Engineer: What surface of the target does this binder cover?

Analyst: The target is an integron gene cassette protein from Desulfovibrionaceae. The binder, a 73-residue helical miniprotein, covers a patch made mostly of loops, where acidic side chains surround a cysteine-rich stretch and some aromatic rings. Every structure and binding outcome here is a computer prediction, not a measurement.

Engineer: Here is the target sequence: MNDIRITATLSLDEKHPDDAYLDFNLSVDGQYLHEVNVYVDPVALVTSSTISGEFFIYTCDCGNPACQGIDDGVVISHTPDSVIWRLKNPISWPTDEPRPDWAHDAEFTFSKANYVQQVATSLDHAKRLVKGFRPSNKIWVGPDLTIEGLLALEMPMHGGFFVPEPDEYAVH

And the starting binder: NRRQRMKEDPAGYRRFVQDQLEGHQRQLREDEAEYERAVAEGAPQEEIAAARHEVDKYQYFVMLDERFLEIHA

Here is the predicted structure of the unmutated complex.
């Protein structure tokens, strides 16, 4: 089984210290799956915890993964006990740095319990960071996500409830 | 970083997204034509599925670009 780790961080804008950025940091087996600064999308993570599909877990600060040269989503499948990630090869990254060996045809199998725990724990942490920040400050939480939207984002408690706003990933 | 660029030059970044949208719309038309050709010629099912996936992907990219331009009008 592969190991997924997800953490949330809040960082200050160097030029505008009243502004802050919330970022999710995701590693698989202790490695980041990207060489450039990307947006890890918490709505895609939460939705992928219950639905199989193709998800742009990695995208751009602008809201379109193509801006970062990300041409393919992560294909995510569920079994009763596992969440399986398949990354298409080649992964397009706008960089002059060499790709890691795993970037050419990667499949990762996570325990479903661990996958769900990492998504839930990082989301709860992100909500605490945002709530603990000074009220006068501006916090960027995503290109298409508001602070209210982040705070309303929830994991299904008993496998029956969807997080609000999955519609764009469910429509064909 | 792009969130800094959007903050510092929003009109310039909007123009960039408009150009990107036009490129994605062109790619979508090409992908649709390739899908229709593959179906009409009776290509192998895996080829038809791959062509359909490209159409679906660029439909999504166009939708995202249009949403950006609507939000940042």
């Amino acid at each position: 089984m592969n190991d997924i780790r997800i953490t949330a961080t809040l960082s200050l804008d160097e030029k505008h210290p009243d502004d802050a950025y919330l970022d999710f940091n995701l590693s698989v087996d202790g490695q980041y799956l990207h060489e450039v600064n990307v947006y890890v999308d918490p709505v895609a993570l939460v939705t992928s915890s219950t639905i199989s599909g193709e998800f742009f877990i990695y995208t751009c600060d602008c809201g379109n993964p193509a801006c970062q040269g990300i041409d393919d989503g992560v294909v995510i499948s569920h079994t009763p006990d596992s969440v399986i990630w398949r990354l298409k090869n080649p992964i397009s990254w706008p960089t002059d740095e060499p790709r890691p060996d795993w970037a050419h045809d990667a499949e990762f199998t996570f325990s479903k319990a661990n996958y769900v725990q990492q998504v839930a724990t990082s989301l709860d942490h992100a909500k605490r960071l945002v709530k603990g920040f000074r009220p006068s400050n501006k916090i960027w939480v995503g290109p298409d996500l508001t602070i209210e939207g982040l705070l309303a984002l929830e994991m299904p408690m008993h496998g029956g409830f969807f997080v609000p706003e999955p519609d764009e990933y469910a429509v064909h | 970083n792009r969130r800094q660029r959007m903050k510092e030059d929003p009109a310039g970044y909007r123009r960039f997204v408009q150009d990107q949208l036009e490129g994605h719309q062109r790619q979508l038309r090409e992908d649709e034509a390739e899908y229709e050709r593959a179906v009409a010629e009776g290509a192998p099912q895996e080829e038809i599925a791959a062509a359909r996936h490209e159409v679906d992907k660029y439909q999504y990219f166009v939708m995202l670009d249009e949403r950006f331009l609507e939000i940042h009008a």

How do they meet?

Analyst: In the binder's first helix, R3 forms salt bridges with the target's D23 and D61, and K7 with its D13 and D19. In the third helix, Y60 and F61 rest against the target's F56, while R67 pairs with its D144.

Engineer: With the binder mutations Q20I and L64F, is it predicted to become less sticky?

Analyst: Yes, far less. Q20, in the second helix, grazes the target's N64, A66 and C67, and the binder's L64, in the third, leans on N64. The mutant has no reliable placement, so new contacts cannot be read. The ring may be too bulky, but either mutation could be responsible.

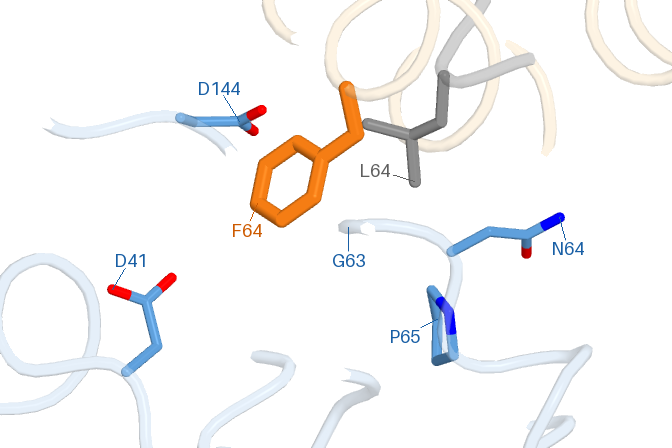
L64F near the target's G63, N64 and D144, with the old side chain gray, the new one orange and target residues blue. Here and below, any dashes link polar atoms that lie close in one sampled model; the discussion ignores those that don't recur across predictions.

Engineer: Assume N1S and R2H are introduced. Is binding predicted to drop?

Analyst: No, it is predicted to rise, and this becomes the working design. Position 1, at the binder's tip, only brushes the target either way. R2 touches the target's C60 and hydrogen-bonds to the backbone of C67. H2 nestles against both cysteines and makes a backbone hydrogen bond with the target's D61, while binder F16 also reaches C67. The compact ring may suit this loop, though the mutations are not separated.

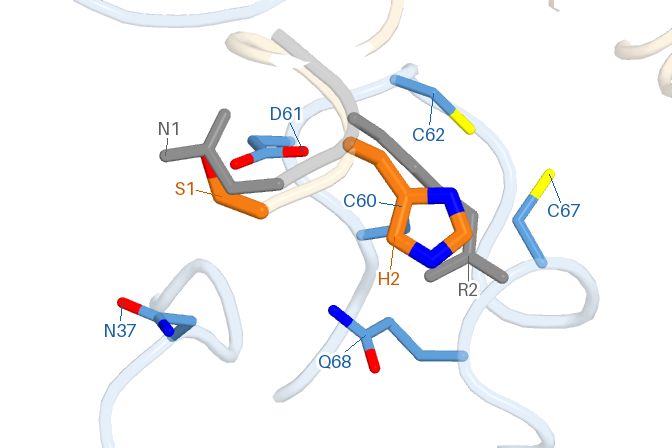
R2H and N1S beside the target's C60, D61 and C67.

Engineer: Rank Q20L with D65T against the working design. Which is predicted to bind more strongly?

Analyst: The working design. Q20 lies against the target's C67, whereas leucine only skims its N64. Binder D65, in the third helix, hydrogen-bonds to N64, and threonine does not. The binder shifts, and its M6 and Y13 leave the target's C62. Both sites may prefer longer polar groups.

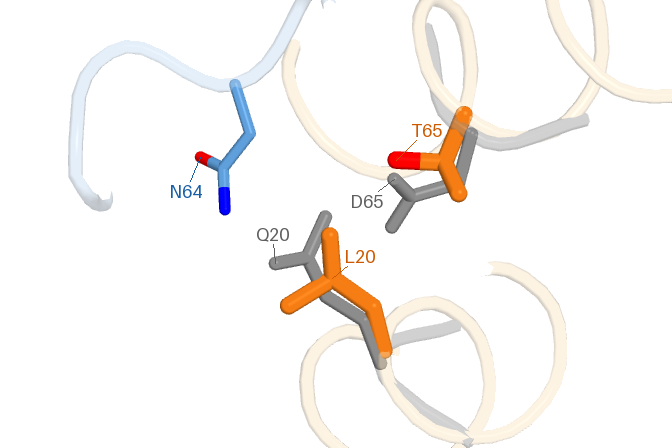
Q20L and D65T near the target's N64, with the old binder overlaid on the new pose.

Engineer: Do E8D and F61Q make the modelled binder less sticky?

Analyst: Yes, much less. In the first helix, aspartate keeps E8's salt bridge to the target's K15. But F61 fits against the target's F56, P65 and A66, and glutamine hardly engages that patch. Losing the nonpolar ring is the likelier cause.

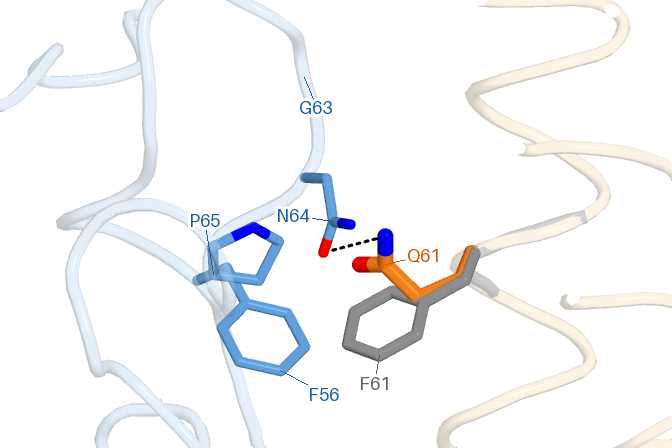
F61Q by the target's F56, N64 and P65, with the old binder overlaid on the new pose.

Engineer: Suppose R3H and F61R go in. Does predicted binding fall?

Analyst: Yes, steeply, and no dependable pose emerges. Histidine is shorter and mostly neutral, probably a poor substitute for R3 between the target's D23 and D61. Arginine at binder position 61 brings charge to a largely nonpolar patch. Either could explain it.

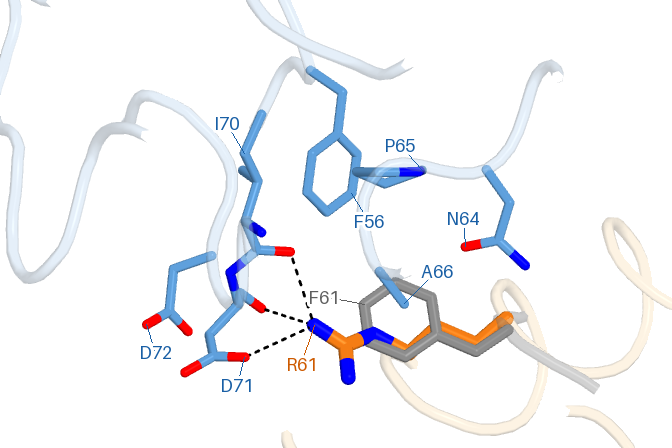
F61R among the target's F56, P65 and A66.

Engineer: Which ranks higher, F61M with D65S or the working design?

Analyst: The working design is predicted to bind far more strongly. Methionine still touches the target's F56 and P65, but loses A66 and the backbone hydrogen bond with N64. Serine gives up D65's bond to that same asparagine. A flexible chain may replace a flat ring poorly, though the two losses are entangled.

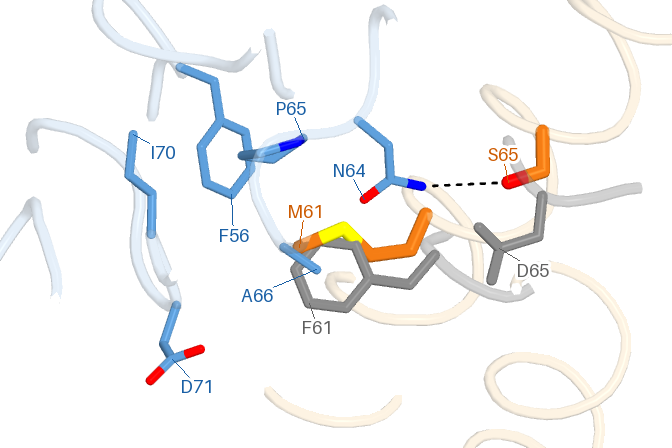
F61M and D65S around the target's F56, N64 and P65.

Engineer: And Y60M with R67I, is that expected to be less sticky?

Analyst: Yes, by a wide margin. Methionine keeps Y60's contact with the target's F56, although without ring-to-ring packing. Isoleucine cannot make R67's salt bridge to the target's D144 and holds no lasting contact. Both changes plausibly cost something.

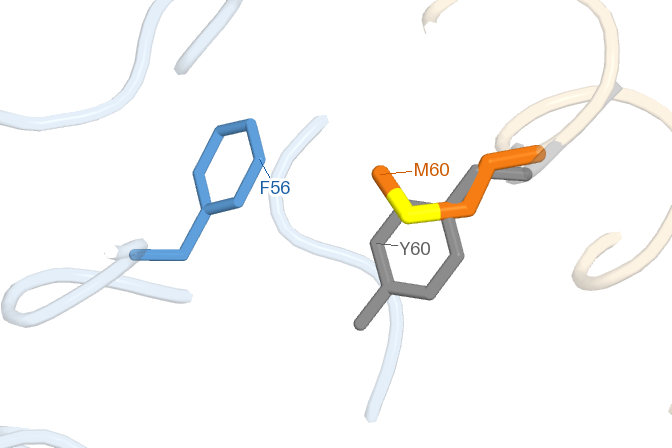
Y60M next to the target's F56.

Engineer: Assume F61D and D65E. Is a drop predicted?

Analyst: Yes, a large one, with no trustworthy pose. Aspartate replaces the ring facing the target's F56 and P65 with a negative charge, likely unwelcome on this acidic target. Glutamate lengthens the side chain that bonded to the target's N64, with unknown effect.

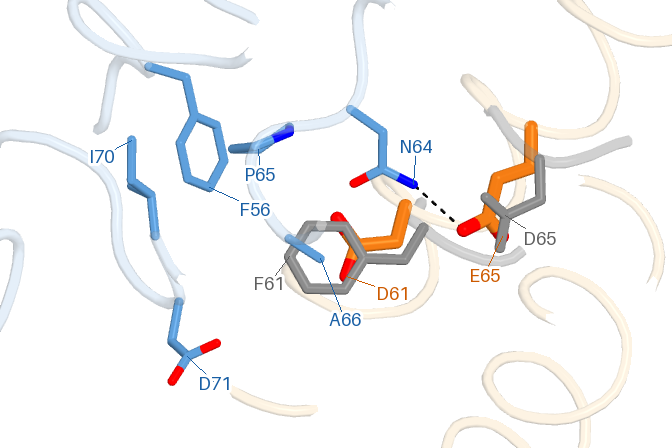
F61D and D65E near the target's F56, N64 and P65.

Engineer: How does R5W with L64V rank against the working design?

Analyst: The mutant is predicted to bind more strongly and becomes the working design. Position 5, in the first helix, has no stable contact before or after. Valine trades leucine's contact with the target's N64 for its G63 and D144. The binder shifts, letting its Q20 hydrogen-bond to N64, while H2 and R3 lose their backbone bonds with the target's D61. The smaller side chain may seat better, but a contribution from tryptophan cannot be excluded.

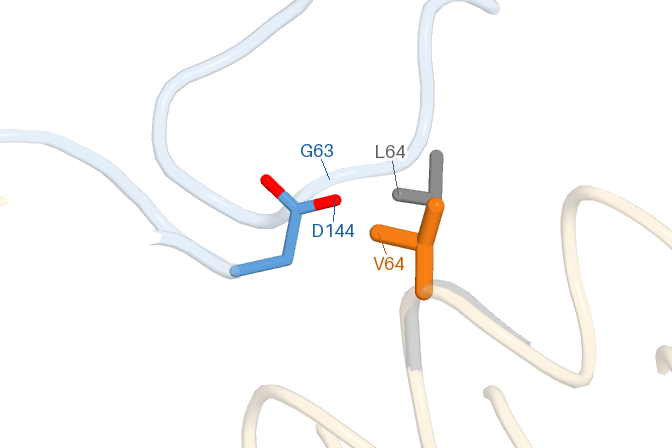
L64V by the target's G63 and D144, with the old binder overlaid on the new pose.

Engineer: Do Y35I and V64H lower the predicted stickiness?

Analyst: Yes, greatly. Position 35, in the second helix, stays off the interface. Histidine hydrogen-bonds to the backbone of the target's G63 and touches N64, but lacks valine's contact with D144. The pose moves, and binder Q20 loses N64. As with phenylalanine, a ring may crowd this spot.

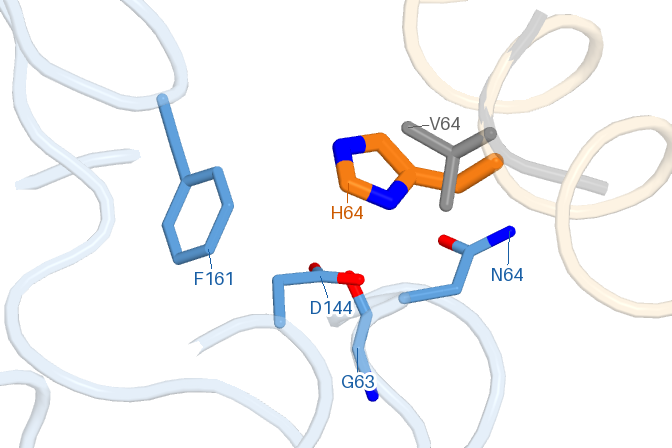
V64H near the target's G63, N64 and D144, with the old binder overlaid on the new pose.

Engineer: If H24V and I71V are introduced, is binding predicted to decline?

Analyst: Yes, sharply. H24, in the second helix, rests on the target's N64, and I71, near the end of the third, lies along its D144, L145 and T146. Neither valine keeps hold, and the binder shifts. They are probably too short.

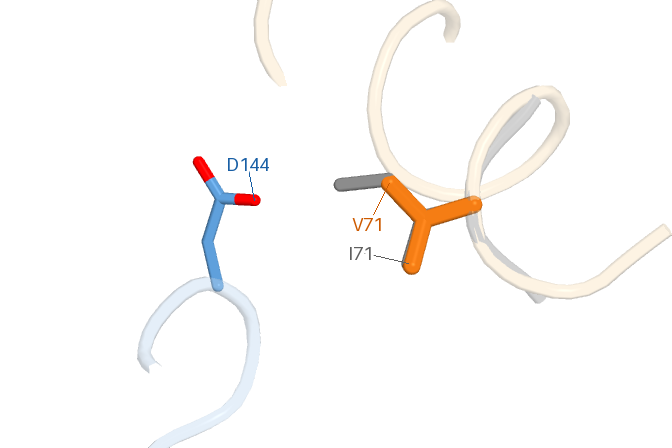
I71V near the target's D144, with the old binder overlaid on the new pose.

Engineer: Which is stronger, A49L with F61Y or the working design?

Analyst: The working design, in the prediction. Position 49, in the third helix, makes no lasting contact either way, and tyrosine touches the target's F56 and P65 just as phenylalanine does. The added hydroxyl may be awkward, but the contacts do not explain the loss.

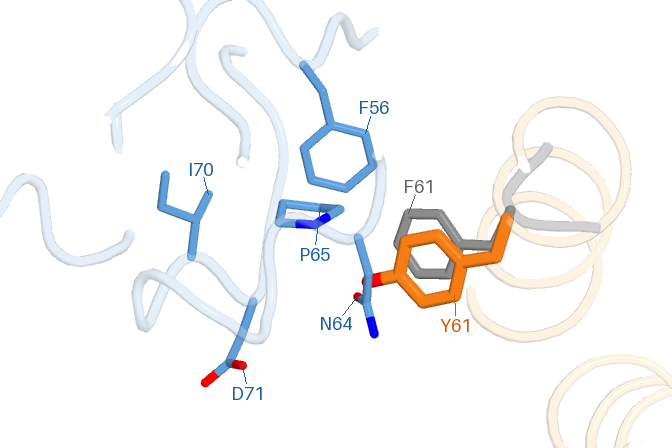
F61Y beside the target's F56 and P65.

Engineer: With R3P and F68Y, is the binder expected to be less sticky?

Analyst: Yes, far less. Proline still touches the target's Y21 and D61, and reaches W140, but forfeits the salt bridges to D23 and D61 and may distort the helix. Binder F68, in the third helix, sits against the target's W140 and P143, and tyrosine loses both as the pose shifts. Either loss could matter.

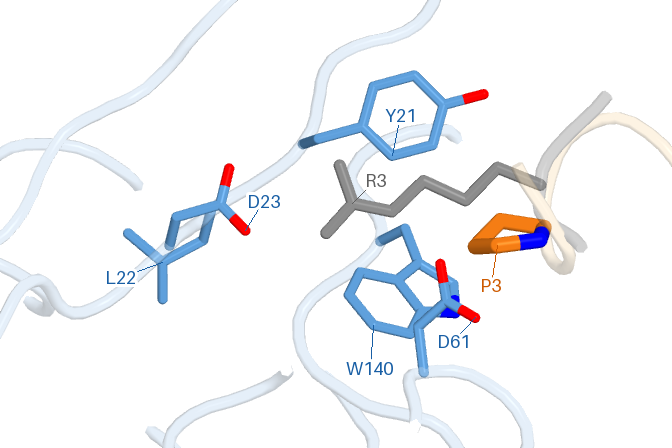
R3P among the target's Y21, D23, D61 and W140.

Engineer: Assume Q20R and H24M. Is binding predicted to weaken?

Analyst: No, it is predicted to strengthen, making this the working design. Arginine keeps Q20's hydrogen bond to the backbone of the target's C62 and lies against that residue, giving up N64. Methionine only grazes N64, where H24 rested. The pose shifts, and binder H2 and R3 regain their backbone bonds with the target's D61, though R3 loses its salt bridge there. Added positive charge may suit this acidic surface, but the credit belongs to the pair.

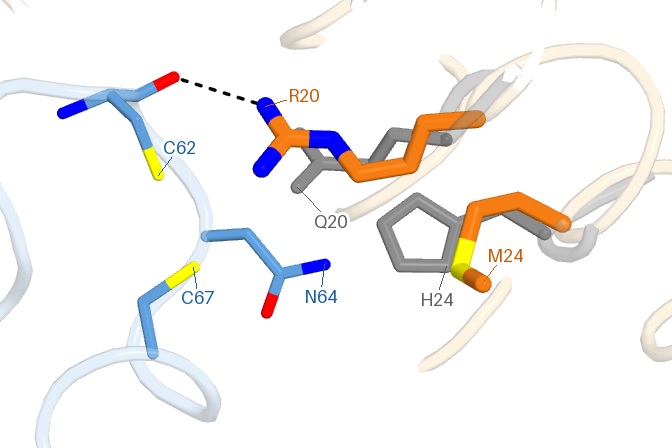
Q20R and H24M by the target's C62, N64 and C67.

Engineer: Rank R3K with D56R against the working design.

Analyst: The working design is predicted to be much stronger. Lysine keeps R3's packing and its salt bridge to the target's D23, losing the backbone bond with D61. In the third helix, D56 touches the target's V171, whereas arginine meets Y169 and forms a salt bridge with E168. Arginine's broad, flat tip may matter at position 3, but these contacts hardly account for so large a fall.

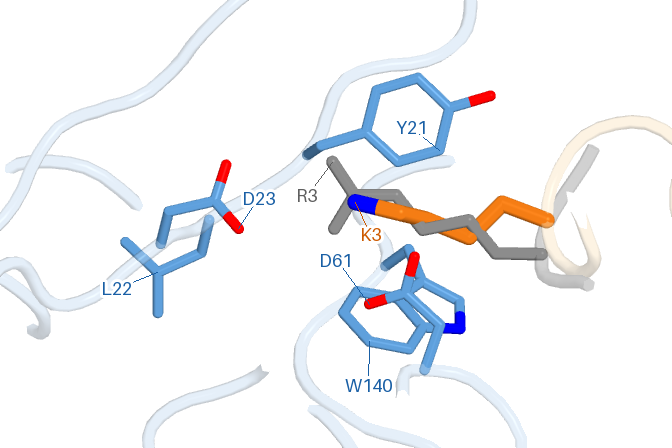
R3K among the target's Y21, D23, D61 and W140.

Engineer: Do S1G and I71V make it less sticky in the prediction?

Analyst: Yes, much less. Position 1 brushes the target's D61 either way. Valine again loses the target's D144, L145 and T146, and binder R20 lets go of its C62. Since both I71V mutants fall so far, isoleucine's extra carbon probably matters.

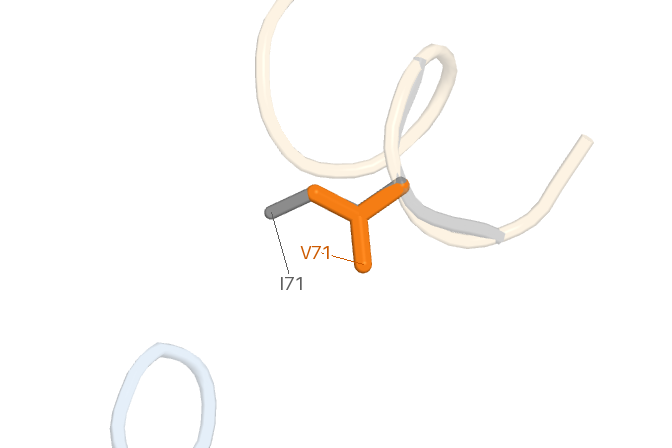
I71V, with the old binder overlaid on the new pose and no target residue close enough to draw.

Engineer: Suppose E8R and F61W are introduced. Does predicted binding drop?

Analyst: No, it stays about level, and the working design is kept. Arginine exchanges E8's salt bridge with the target's K15 for one with D19, and hydrogen-bonds to H16. Tryptophan preserves F61's contacts with the target's F56, N64 and P65 and adds A66. A large nonpolar ring seems acceptable, although the mutations could offset each other.

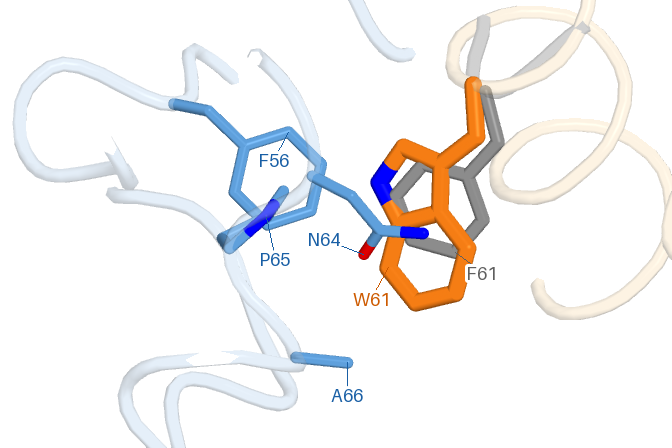
F61W against the target's F56, N64, P65 and A66.

Engineer: Which ranks higher, K57I with Y60K or the working design?

Analyst: The working design is predicted to bind more strongly. Both new side chains, in the third helix, still touch the target's F56. But isoleucine cannot make K57's hydrogen bond to the backbone of the target's D71, and lysine loses Y60's contacts with its V171 and H172. The pose shifts too, and both losses probably contribute.

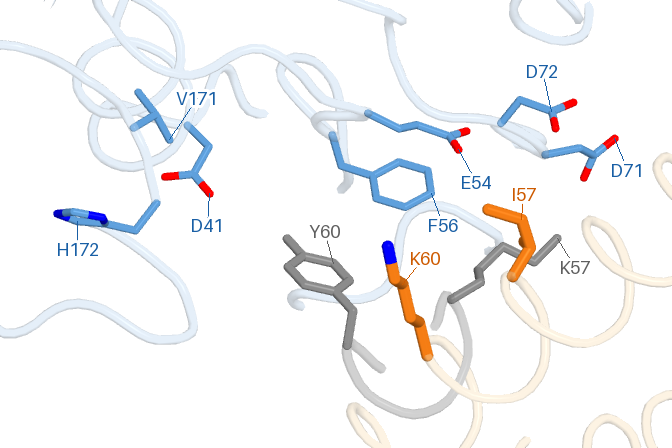
K57I and Y60K near the target's F56, D71, V171 and H172.

Engineer: Which design comes out best overall?

Analyst: The one carrying N1S, R2H, R5W, Q20R, H24M and L64V. It is predicted to bind far better than the start, with a confidently modelled interface.

Its sequence is: SHRQWMKEDPAGYRRFVQDRLEGMQRQLREDEAEYERAVAEGAPQEEIAAARHEVDKYQYFVMVDERFLEIHA

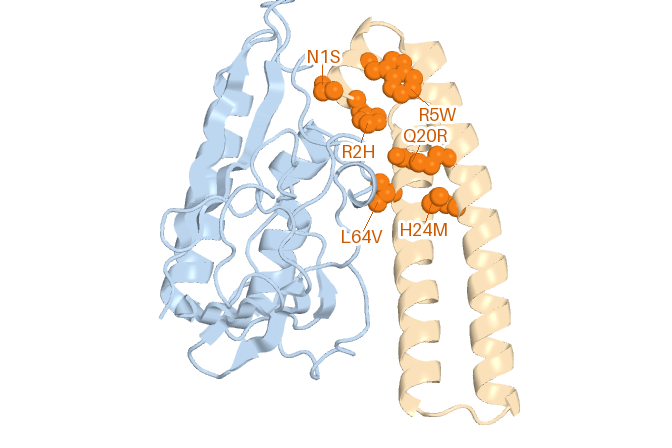
The final complex, with the target pale blue, the binder pale orange and side chains that differ from the start as orange spheres.

Engineer: So what does this target want from a binder?

Analyst: Mutations come in pairs, so single-site preferences are inferences. The predictions favor binder H2 against the target's cysteine loop, R3 by its Y21, D23 and W140, K7 by its D19, and a long hydrogen-bond donor such as R20 reaching its C62.

Along the third helix, they favor K57 reaching the target's D71, with Y60 and a large nonpolar ring at 61, phenylalanine or possibly tryptophan, over its F56. Near the target's D144, they favor a small aliphatic side chain at binder position 64, arginine at 67 and isoleucine at 71.

They disfavor replacing the binder's R3, D65 or F68, putting leucine or isoleucine at 20, using polar, charged or flexible side chains at 61, placing rings at 64, and shortening I71.